# Reshaping a minibinder against a Fic/DOC family protein

A leucine sits at the center of this binding site, on a helix of a Fic/DOC family protein from Lederbergia ruris, with five residues of a 73-residue minibinder gathered around it.

Target sequence: MDFKDPYCYPNTNVLINKLDIRDQDTLHKQEGQYVGLAMLELFNNPIKGSFDYKHLQEIHEYLFQDVYEWAGETRTVSMTKYYPELDDVKSFAYPEYIESYINGVFDELANENYLKKIKDVPKFAKRLAYYMSEVNAVHPFREGNGRTQREFFRCLALENGFVLDWSKVDEKELTKARAMSIDDPMYLGLLIEECLKKLR

Starting binder: SFTMSWTASDDGNDLTAEINGETYNKEEGIKYAEDYLSDGDLDPDDERVRAIRAYLKLVKSGNLRYSFTIDID

That leucine is the target's L40. The binder covers it and nearby L37 mainly with its second helix and fourth strand. All structures and shifts in binding described here come from computation, not experiment. Each round modifies the current lead, the best design so far, and is compared with it.

## Round 1: F68T and D71I

On the binder's fourth strand, F68 rests against the target's G36, L37 and L40, while D71 makes a backbone hydrogen bond to Q33. The variant underperforms in silico and has no reliable pose. Losing a broad aromatic ring over two leucines is a plausible cause, though either change could be responsible.

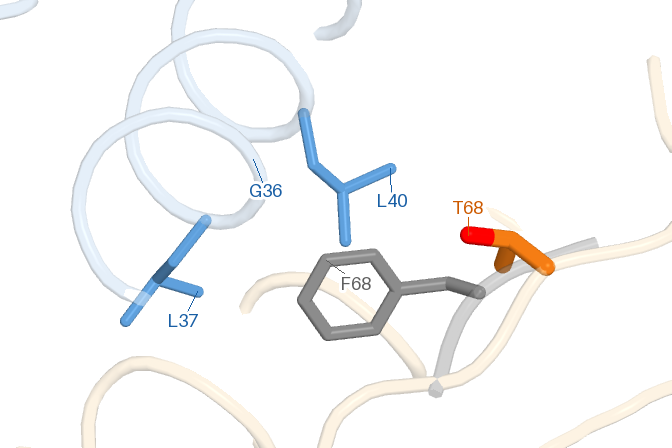
F68T overlaid on the earlier pose, with the old side chain gray, the new one orange and target G36, L37 and L40 blue. Each close-up shows one of several predicted models, with close polar atoms joined by dashes; only those that persist from model to model count as bonds in the text.

## Round 2: N13K and I70V

The binder's loop residue N13 has no consistent target contact, and I70, on the fourth strand, grazes the target's Q33 and L37. Together these changes underperform in silico. The binder cannot be placed confidently, and such light contacts do not explain why.

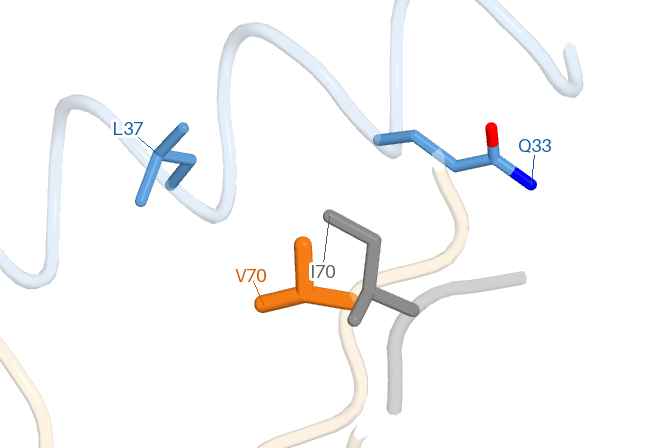
I70V beside target Q33 and L37.

## Round 3: R50M and L58Y

Both positions lie on the binder's second helix. R50 leans on the target's L37 and forms salt bridges with E41 and D66, while L58 meets L40, F43 and N44. In silico, the pair underperforms, leaving the pose uncertain. Methionine cannot pair with acids and tyrosine may be too bulky, but their effects are not separated.

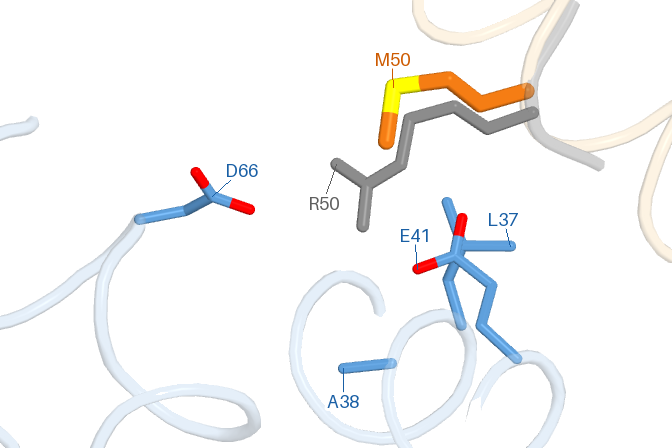
R50M overlaid on the earlier pose, with target L37, A38, E41 and D66.

## Round 4: R65Y

R65, in a binder loop, only brushes the target's D165 and S167. Tyrosine outperforms it in silico, giving a new lead.

The pose shifts, and Y65 settles against the target's V163 and L199, nonpolar neighbors that probably suit a ring better than a charge. The binder's Y66 trades target L40 for F43, and its D10 gains a backbone hydrogen bond to K197.

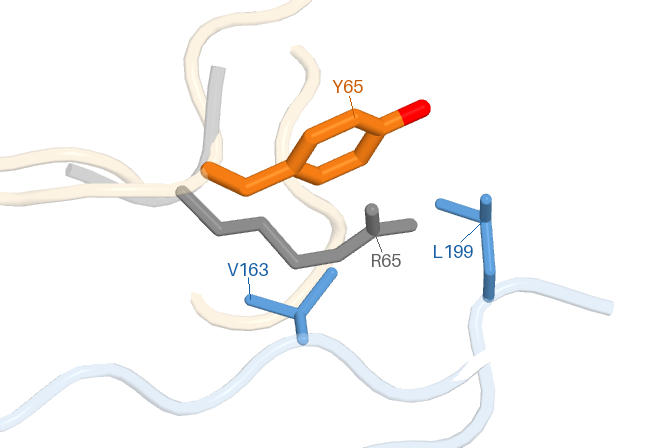
R65Y with target V163 and L199, the old binder overlaid on the new pose.

## Round 5: E47L

E47, on the binder's second helix, lies against the target's Y34 and L37. The leucine variant outperforms the current lead in silico and replaces it. L47 keeps both partners, so the likely benefit is a better chemical match: a hydrocarbon now covers a patch where a carboxylate was partly shielded from water.

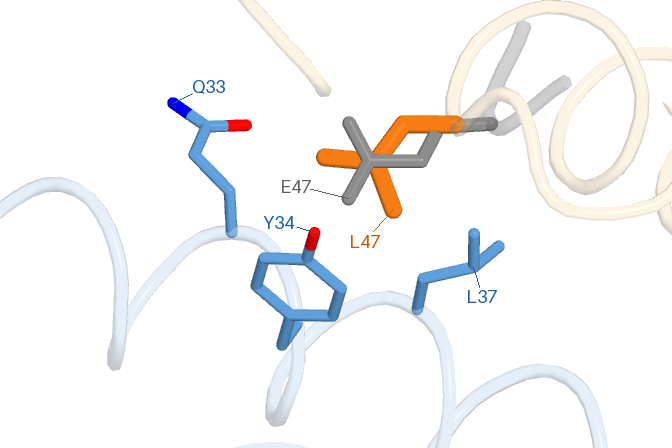
E47L beside target Q33, Y34 and L37.

## Round 6: A54L

The binder's A54, also on the second helix, touches the target's L40 and makes a backbone hydrogen bond to N44. Leucine underperforms by a wide margin in silico. It reaches target L40 and E41, but the hydrogen bond disappears and the binder's L58 loses F43. The helices may approach too closely here for a large side chain.

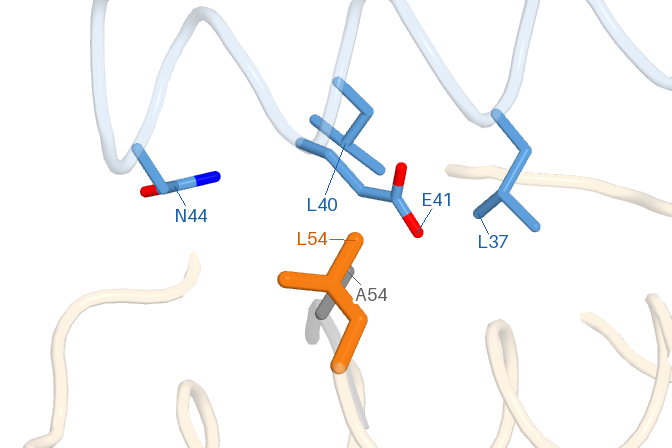
A54L among target L37, L40, E41 and N44.

## Round 7: R50L

The binder's R50, which spans the target's L37, E41 and D66, now changes alone. The result badly underperforms in silico, with no dependable pose. Leucine could suit L37, but it offers the two acids no polar partner, which may account for the loss.

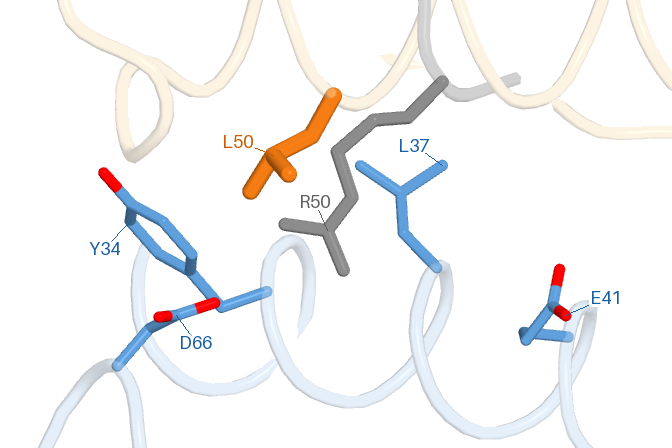
R50L with target Y34, L37, E41 and D66.

## Round 8: G40P and D71S

The binder's G40 occupies a loop without lasting target contact, and its D71 bonds through the backbone to the target's Q33. This combination outperforms the current lead in silico, and both changes carry forward.

P40 still has no steady partner, and S71 only skims Q33. Elsewhere, the binder's L58 gains a backbone hydrogen bond to target N44, and Y65 regains L199, lost in round 5. Proline may stiffen the loop, but neither change can be credited alone.

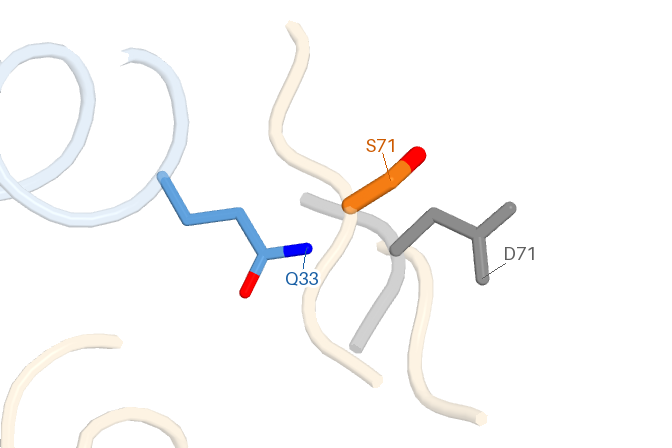
D71S next to target Q33.

## Round 9: F68S and I70K

In the current lead, the fourth strand's F68 covers the target's G36, L40 and F43, and I70 covers L37. Replacing both makes the design underperform severely in silico. S68 holds no steady contact, and K70 merely grazes G36 and L40. Polar residues probably leave this hydrophobic surface poorly covered.

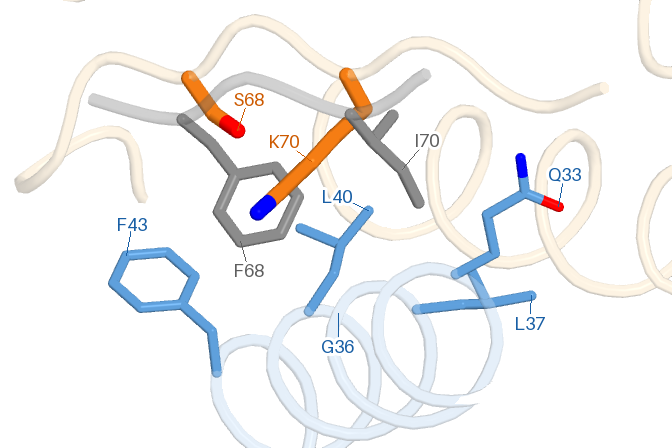
I70K and F68S facing target Q33, G36, L37, L40 and F43.

## Round 10: S67T and D73I

S67, on the binder's fourth strand, lightly touches the target's D165 and S167, and the terminal D73 hydrogen-bonds to Q33. In silico, this variant greatly underperforms. T67 brushes S167, while I73 brushes K29 and Q33 without the bond. Isoleucine may be a poor match for that polar edge, although T67 could also contribute.

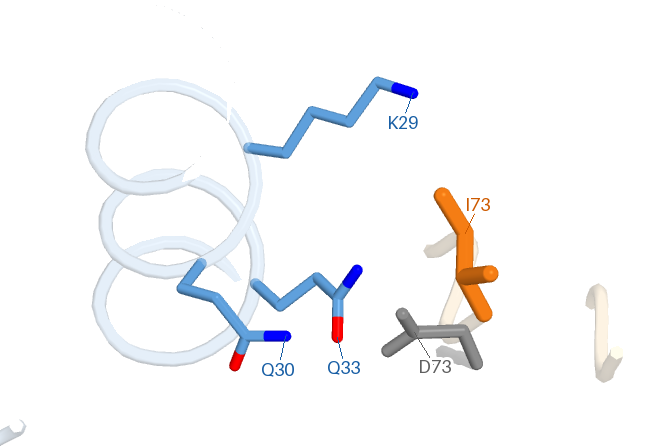
D73I near target K29, Q30 and Q33.

## Round 11: R50H

Histidine replaces the binder's R50, the partner of target L37, E41 and D66. The two designs perform about equally in silico, so arginine stays. H50 keeps L37 but forms neither salt bridge, and the binder's F68 picks up target M39. The bridges therefore seem dispensable, and histidine's polarity may be why it is tolerated where leucine is not.

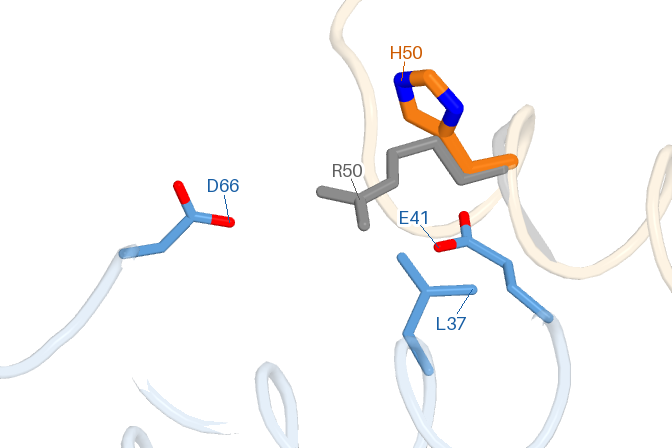
R50H with target L37, E41 and D66.

## Round 12: K57T and L58G

On the second helix, K57 skims the target's N44, while L58 contacts F43 and N44 and bonds to the latter through its backbone. The double change underperforms in silico. T57 sits against N44, but G58 hardly reaches it and loses F43. Glycine removes a side chain and tends to weaken helices, making it the likelier cause.

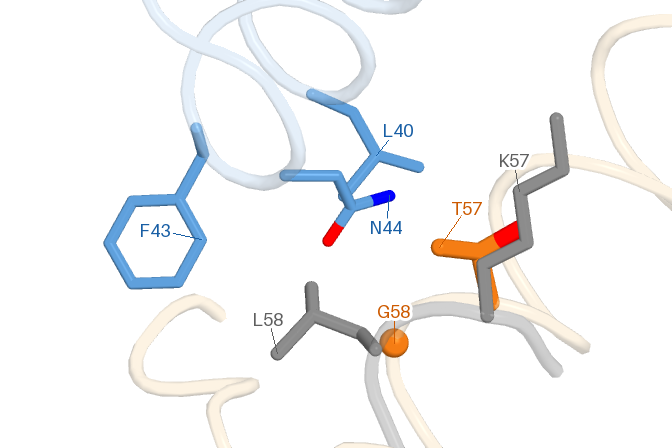
L58G and K57T beside target L40, F43 and N44.

## Round 13: A51Y

The second helix's A51 makes only faint contact with the target's L37 and L40. Tyrosine underperforms heavily in silico. It presses on both leucines and hydrogen-bonds to the target backbone at Q33 and L37, yet the binder's L58, Y65 and Y66 each lose an interaction. The ring may act as a wedge, gaining local contact at the expense of overall fit.

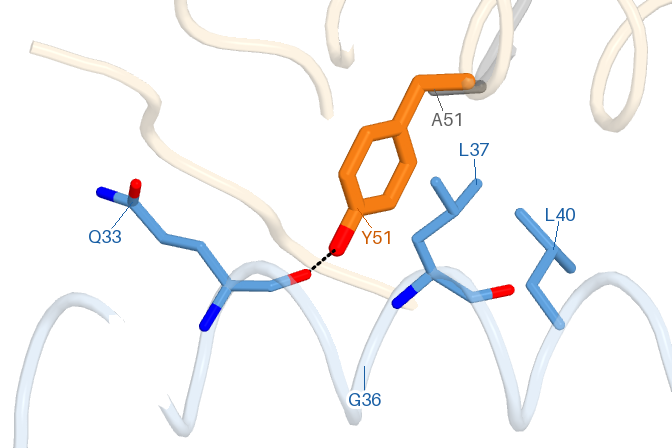
A51Y against target Q33, G36, L37 and L40.

## Round 14: I70E

The binder's I70, which rests on the target's L37, changes alone. With glutamate, the design strongly underperforms in silico. E70 leaves L37 and only grazes G32, Q33 and G36. As with lysine earlier, a charged side chain appears ill suited to covering this leucine.

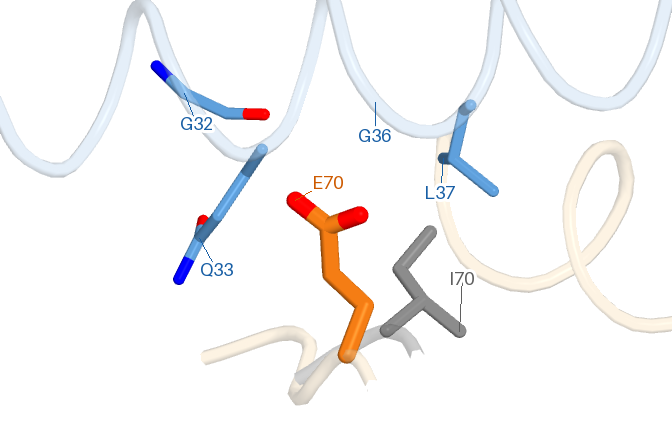
I70E near target G32, Q33, G36 and L37.

## Round 15: R50Y and L58T

The binder's R50 engages target L37, E41 and D66, and its L58 engages F43 and N44. This pairing markedly underperforms in silico. Y50 retains L37 without the salt bridges, and T58 hydrogen-bonds to N44 but gives up F43. Since histidine manages without the bridges, tyrosine's bulk or threonine's poor fit in helices may matter more.

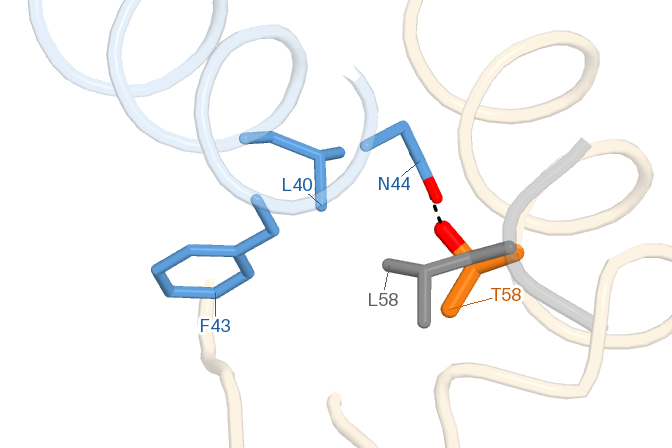
L58T beside target L40, F43 and N44.

## Round 16: K57H

The binder's K57 is only just in touch with the target's N44. Histidine roughly matches it in silico, and lysine remains. H57 makes the same slight contact, suggesting that little depends on this side chain's charge.

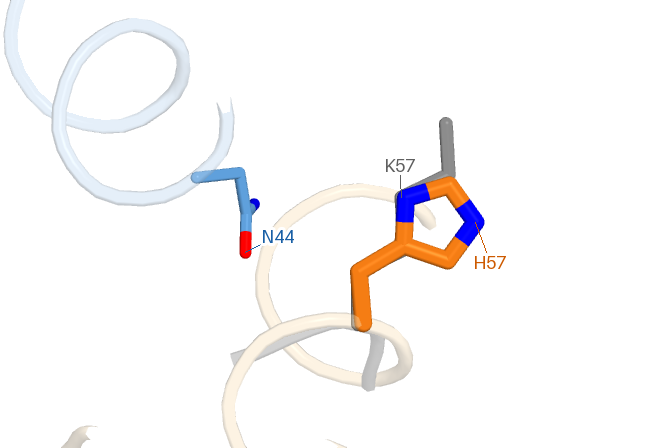
K57H next to target N44.

## Round 17: L58N and V59I

The binder's L58 lies against target F43 and N44, while its helix neighbor V59 has no regular target contact. The variant far outperforms the current lead in silico and takes its place.

The pose shifts, with N58 meeting target L40 and hydrogen-bonding to N44, and I59 still lacking a steady partner. The binder's A51 closes onto L37, K57 onto N44 and N63 onto F43, while Y65 leaves V163 and L199. Asparagine may suit this boundary between nonpolar and polar surface. However, T58 also bonded to N44, so a bond alone is no explanation, and I59 may share the credit.

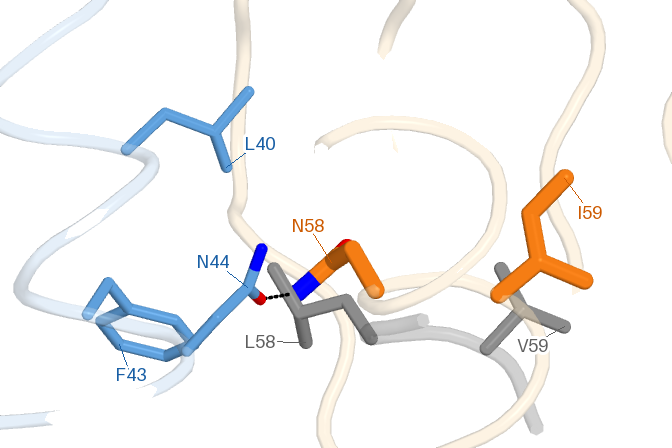
L58N and V59I with target L40, F43 and N44.

## The resulting design

The round 17 design is the best overall, carrying G40P, E47L, L58N, V59I, R65Y and D71S. It far outperforms the starting binder in silico and has a confidently predicted interface.

Final binder: SFTMSWTASDDGNDLTAEINGETYNKEEGIKYAEDYLSDPDLDPDDLRVRAIRAYLKNIKSGNLYYSFTISID

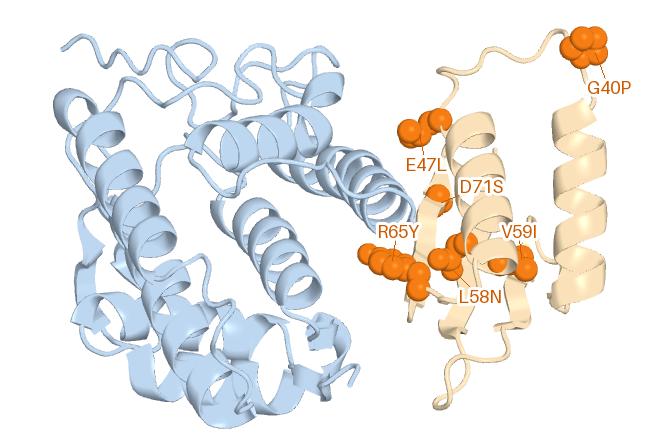
The final complex, with the target pale blue, the binder pale orange and side chains that differ from the start as orange spheres.

## What this target wants

The predictions favor hydrophobic cover for the target's Y34, L37, L40 and F43. In the final model, the binder's L47 lies on Y34 and L37, F68 on both leucines, I70 on L37, W6 on L40, and Y65 on L40 and F43. Between the helices, they favor small side chains, with alanine at binder positions 51 and 54.

At the edges, they favor polar partners: arginine or histidine at binder position 50, near the target's E41 and D66, and asparagine at 58, alongside I59, facing target N44.

The changes to avoid, by these predictions, are bulk at binder positions 51 and 54, leucine at 50, charge at 70 and, less certainly, small polar replacements for F68.